A minibinder against a Microbulbifer SGNH hydrolase-type esterase domain-containing protein

Target sequence: MAERIPRKIVFIGSSSIYGRGDTELGGFVQRFRFHFEPMNPKNLVYSLGVFGENVKALALRISSELPPRSPHLIGIYPGFNDICRIGGAKANTEVALKVFRNEMLNLLQISKMLAPTFVMTGIPFDEQRTTPFLKSDSYFFRSDAKVYSQVVREVASLEAVPILDFDLLWRDREISNLLAEDGLHASPSGHQLLFKQTWNFVSKNYF

Starting binder, 81 residues: SDEERDQLVEELDKIVRILDKLYKKYGEGEKLTDEAYDLLQETMKADVNEDKEEKQALYEEIAEKIEELYERAIELKNELE

Structure prediction before any mutation:
Amino acid sequence: MAERIPRKIVFIGSSSIYGRGDTELGGFVQRFRFHFEPMNPKNLVYSLGVFGENVKALALRISSELPPRSPHLIGIYPGFNDICRIGGAKANTEVALKVFRNEMLNLLQISKMLAPTFVMTGIPFDEQRTTPFLKSDSYFFRSDAKVYSQVVREVASLEAVPILDFDLLWRDREISNLLAEDGLHASPSGHQLLFKQTWNFVSKNYF
Amino acid sequence: SDEERDQLVEELDKIVRILDKLYKKYGEGEKLTDEAYDLLQETMKADVNEDKEEKQALYEEIAEKIEELYERAIELKNELE
């Protein structure tokens, strides 16, 4: 069967889709756009990132924001705001694990009705700089990220959605230069690696 | 300890993988999957407990529930297959 290259690619998610940490080129989605759009006049990349957003908030907007953009391919990046513990290290995560799972299922089911969909895990981060995060009462723990990233993998498998597993791809490499000063978001070099990995994944699975 | 938490999480992930396969093939096991995620949440809550003796007791209680849940998952698998 002839395969069609997706011309309209929509990335939707949180701070990394927004491009947080890439002070040079505005994030890996923007780098993807710069590479993809010149290749064909019909190519479009939409970046629907909301800084600080959890999956409950993402679920509230996905049905209204995706259809007007007529996506041919959707990439979902939930990020790590769901695991944030606000008010101290002993606080609950902002979104309970069972709620996170149910919202991830809902997101993938809605997105699949509109276009071919893939999902991304978050990158490893520097817990020493996120406990607490930016001199706040917010905490990000690697142990929480591990549990929530596994939920993303299991939901993707259950829904037969391809996964771009940044958590796994970055797990054993030296990442100090790939993280921004906040220890949570990717640096410009980190966003360049995210772009290269995203390009490889998308071109391999959908071109 | 971090090692005890990680072992409980790994055992629960194993159970979830079994149940996801049963769900894909037979449409069964969702209630047991919900219980597995409840135990994962209990494990995360126990992990931040500063009382060392209470934390250990919670881990032991969770481990017993994991064993029971595993047995129920295997029983379901045997009934369906």

The site on the esterase-domain protein was mostly helical, mixing nonpolar L97, V147, V151 and L158 with charged K98, R101 and E154. The binder's first helix ran along the target from S143 to L158, and its second lay across L97, K98 and their neighbours. Every structure and binding verdict here is a prediction from a modelled interface, not a measurement. Each round made one edit to the incumbent, the best design so far.

With Y to G at position 37 in round one, the modelled complex seemed more loosely bound. The tyrosine, on the binder's second helix, had rested against target L97, R101 and V151, and the variant could not be placed reliably. Glycine has no side chain to cover that surface and tends to destabilize helices, so both effects may have contributed. Y37 stayed.

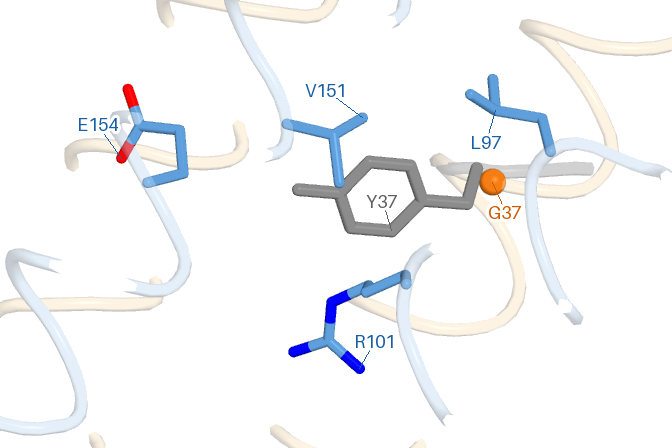
Y to G at position 37, laid onto the earlier pose beside target L97, R101, V151 and E154, with the old side chain gray, the new residue orange and the target blue. The close-ups each come from a single predicted structure, whose polar contacts are dashed; the text follows the consensus of the predictions, so the two can differ.

Round two tested K to W at position 24, and the predicted verdict was a loss. This first-helix lysine had hydrogen-bonded to target S157, including its backbone, and touched L158. No dependable binding arrangement emerged for the variant, perhaps because a rigid indole fitted poorly where a flexible chain had lain. The edit was dropped.

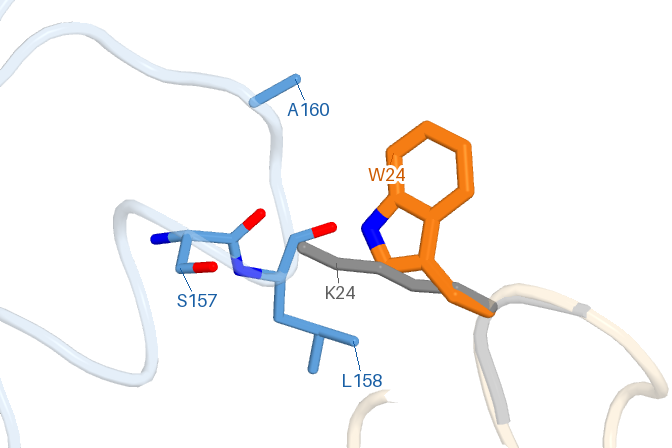
K to W at position 24, laid onto the earlier pose near target S157, L158 and A160.

In round three, R to Y at position 5 improved predicted binding to the target. Both side chains lay against target S143 from the first helix, where the ring may have offered a firmer surface. Elsewhere, binder D20 gained a salt bridge to target R101, binder V48 met target K90, and binder D13 came near the like charge of target E154. Binder V16 left E154, and binder K24 lost its hydrogen bonds to S157, suggesting that they were dispensable. The benefit may have come from this wider resettling. The variant became the incumbent.

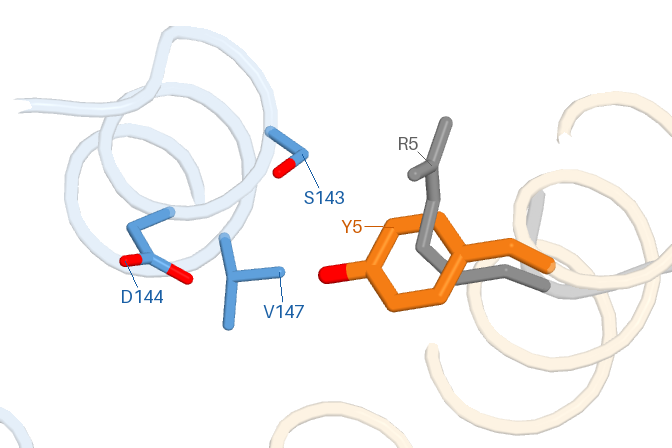
R to Y at position 5, with target S143, D144 and V147.

Round four evaluated D to I at position 38, and this binder was predicted to bind far more weakly than the incumbent. The second-helix aspartate had lain against target K98 and formed a salt bridge with it. Isoleucine cannot pair with a positive charge, a likely reason why the variant found no convincing fit. D38 was retained.

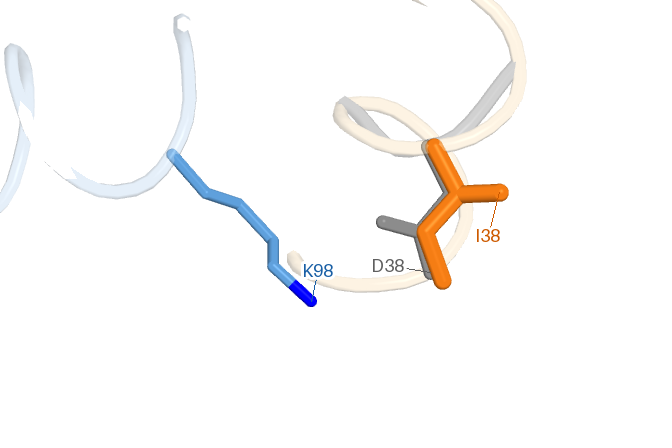
D to I at position 38, laid onto the earlier pose beside target K98.

Within the binder, round five's edit of Y to W at position 37 decreased computed affinity. The incumbent's tyrosine touched target L97, K98, R101 and V151, whereas the variant's placement was uncertain. An aromatic ring alone was apparently not enough, and the larger indole may have crowded the patch. The incumbent stood.

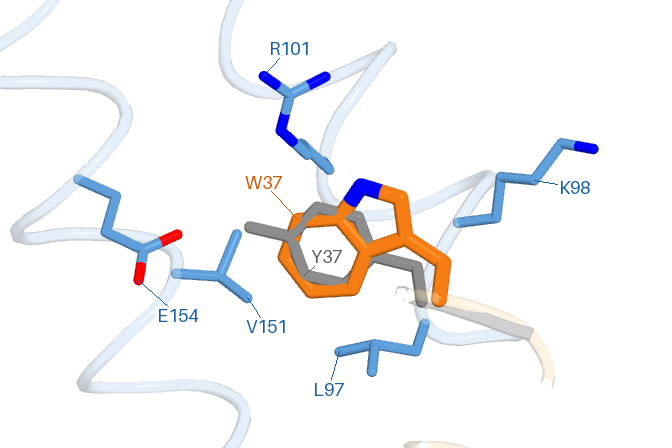
Y to W at position 37, among target L97, K98, R101, V151 and E154.

With Y to N at position 37 in round six, the modelled complex seemed far more loosely bound. No trustworthy arrangement replaced the tyrosine's contacts. Asparagine is short, polar and a poor helix former, and probably could not cover target L97 and V151. Together, the substitutions here suggested a need for tyrosine's particular size and shape, and Y37 remained.

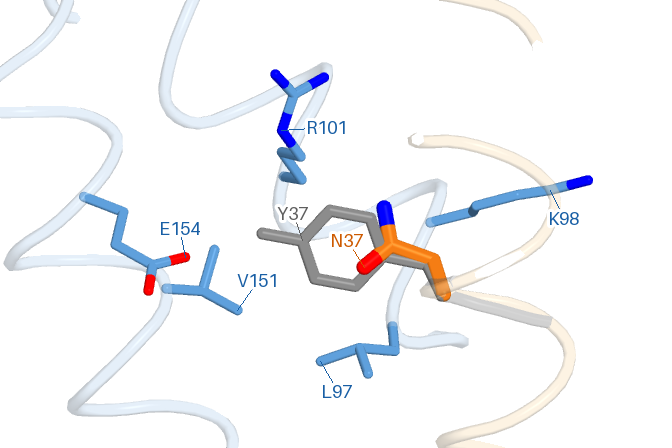
Y to N at position 37, laid onto the earlier pose among target L97, K98, R101, V151 and E154.

Round seven tested L to S at position 40, and the predicted verdict was a large loss. The leucine, one helical turn from binder Y37, had also leaned on target L97. Small, polar serine presumably gave up that hydrophobic contact, although the variant's geometry was too uncertain to tell. It was set aside.

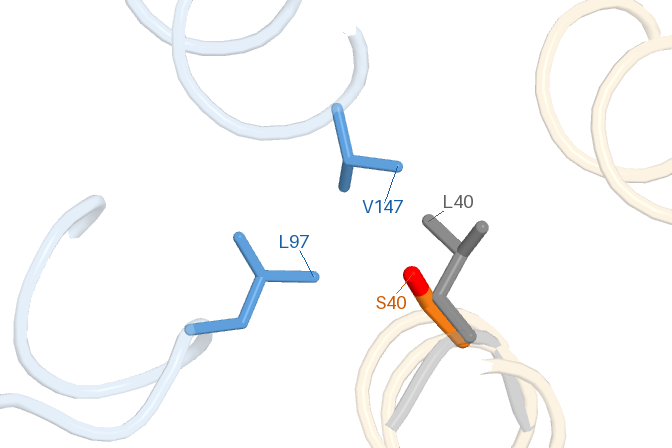
L to S at position 40, laid onto the earlier pose near target L97 and V147.

In round eight, E to M at position 30 greatly impaired predicted binding. This second-helix glutamate had no lasting partner on the target, and the variant could not be positioned with confidence. The contacts did not explain the result. E30 was kept.

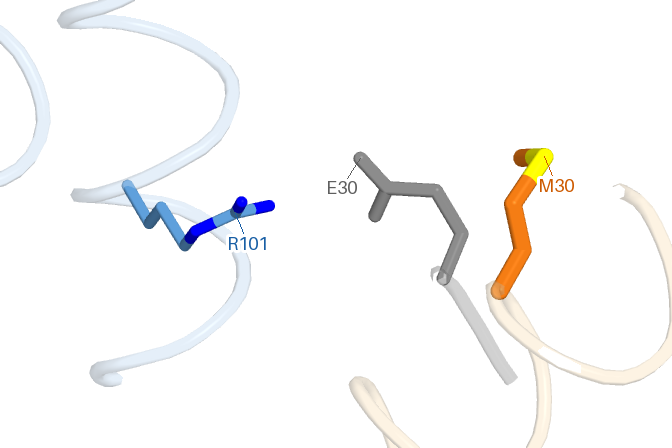
E to M at position 30, with target R101.

Round nine evaluated D to F at position 13, and this binder was predicted to bind far more strongly than the incumbent. The first-helix aspartate had touched target Q150 while sitting close to the negative charge of E154. Phenylalanine spread across target V147, Q150, V151 and E154, probably both relieving repulsion and burying nonpolar surface. Although binder V48 lost touch with target K90, the edit joined Y5 in the incumbent.

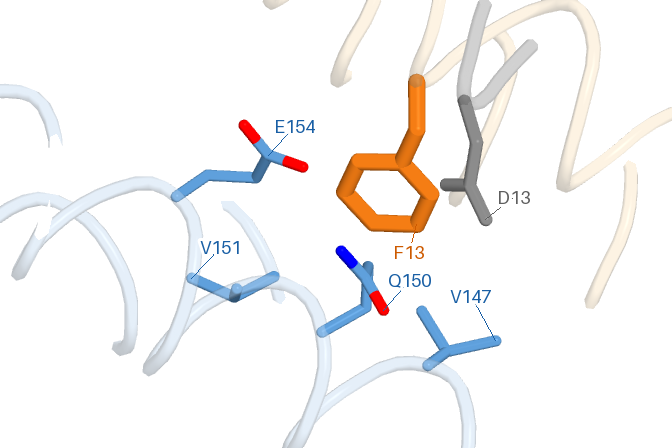
D to F at position 13, with target V147, Q150, V151 and E154.

Round ten's edit of T to S at position 33 left the binder's computed affinity essentially unaltered. Either side chain only grazed target R101 from the second helix, so threonine's extra methyl group seemed to contribute little. The incumbent kept T33.

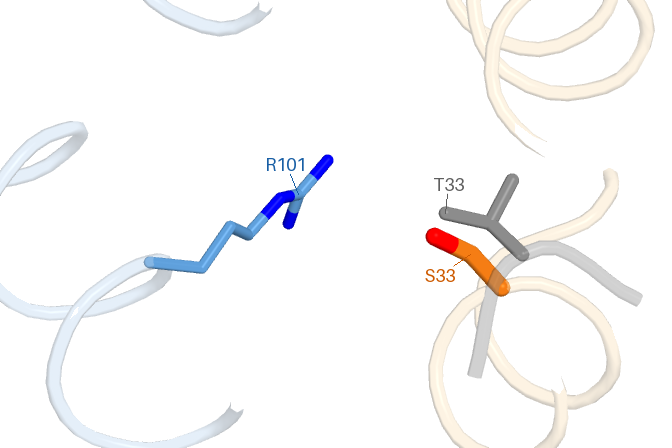
T to S at position 33, beside target R101.

With K to D at position 45 in round eleven, the modelled complex seemed more tightly bound. The second-helix lysine had merely brushed target N92, whereas aspartate formed a salt bridge with R85 in a target loop. Binder M44 gained contact with target L97, and binder V48 with R85 and F141, while binder E50 lost its packing and salt bridge with target K90. Matching the arginine's charge, along with the added packing, plausibly outweighed that loss. D45 was carried forward.

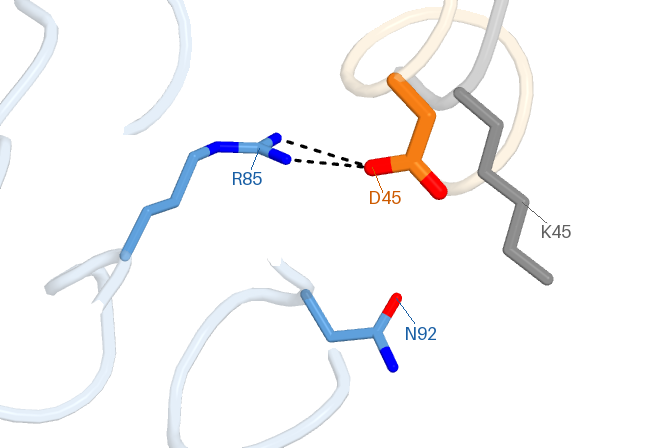
K to D at position 45, with target R85 and N92.

Round twelve tested D to V at position 45, and the predicted verdict was a loss. Valine gave up the salt bridge to target R85 and found no stable partner. Binder V48 also parted from R85, and binder M44 from target D144, though binder E50 again touched K90. This supported the inference that the negative charge itself was useful, and D45 stayed.

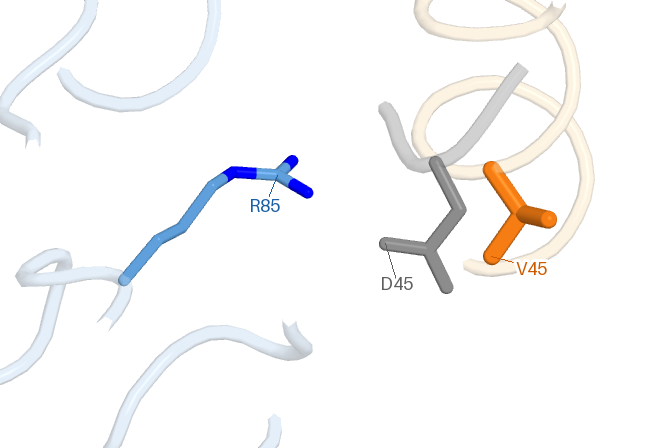
D to V at position 45, beside target R85.

In round thirteen, V to I at position 48 made no clear difference to predicted binding. Both branched side chains rested on target R85 and F141 from the second helix, and the extra carbon reached no new partner. The incumbent retained valine.

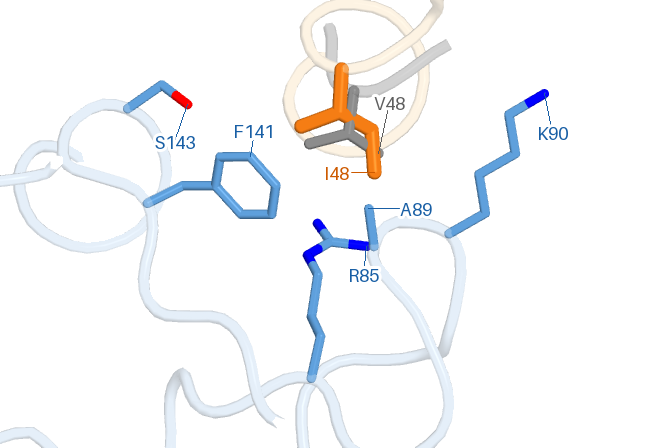
V to I at position 48, with target R85, A89, K90, F141 and S143.

Round fourteen evaluated D to N at position 2, and this binder was predicted to bind about as strongly as the incumbent. Neither residue, at the start of the first helix, engaged the target consistently, which probably made the charge unimportant. The edit was not adopted.

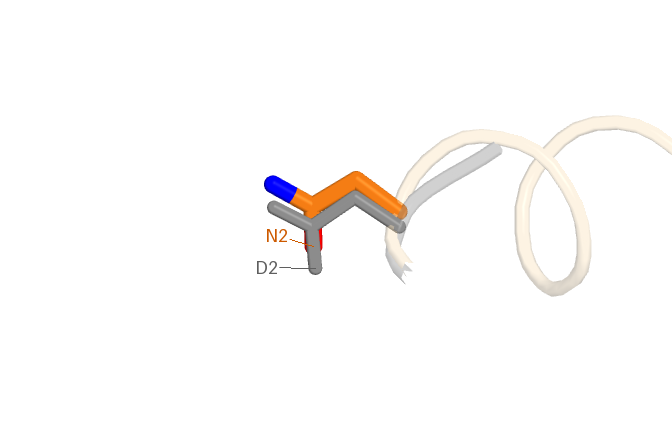
D to N at position 2, with no target residue near enough to draw.

Round fifteen's edit of D to G at position 47 did not appreciably alter computed affinity. The second-helix aspartate's hydrogen bond to target S143 disappeared, as did binder M44's contact with target D144, while binder V48 reached target A89. The hydrogen bond may have been worth little, or the changes may have cancelled. D47 remained.

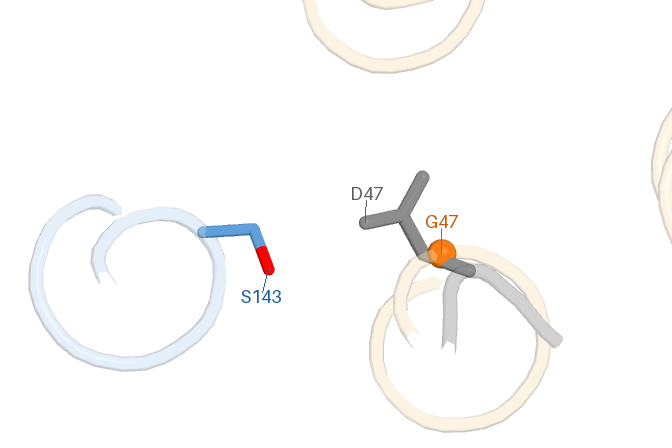
D to G at position 47, beside target S143.

The best design was the incumbent from round eleven, combining R to Y at position 5, D to F at position 13 and K to D at position 45. It was predicted to bind far better than the start, through a confidently modelled interface.

Final binder: SDEEYDQLVEELFKIVRILDKLYKKYGEGEKLTDEAYDLLQETMDADVNEDKEEKQALYEEIAEKIEELYERAIELKNELE

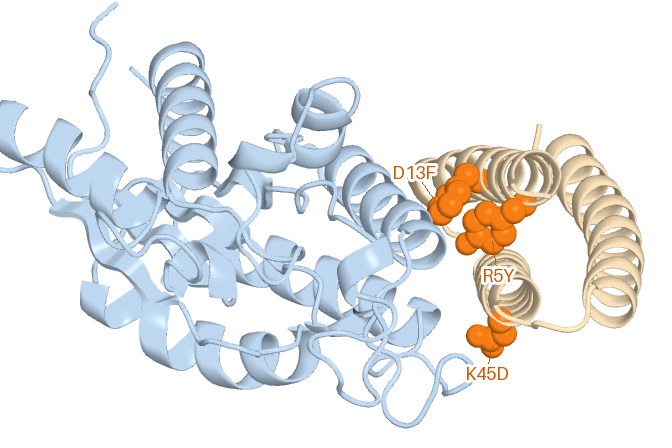
The whole final complex, with the target pale blue, the binder pale orange and the side chains that differ from the start as orange spheres.

Against this target, the predictions favored a nonpolar centre: binder F13 over target V147 and V151, tyrosine specifically at position 37 against L97, R101 and V151, and leucine at position 40 on L97. Tyrosine was preferred to arginine at position 5, where it hydrogen-bonded to the backbone of target S143 in the final model. Either valine or isoleucine served at position 48.

Around that centre they favored complementary charges, with binder D38 facing target K98 and binder D45 facing target R85. The final model also packed binder M44 against target L97, D144, V147 and Y148, and paired binder D6, R17 and D20 with target K146, E154 and R101 respectively, though no edit tested these positions. The predictions disfavored aspartate at position 13 beside target E154, small or polar replacements at 37 and 40, nonpolar replacements for the acids at 38 and 45, tryptophan at 24 and, for reasons the contacts left open, methionine at 30.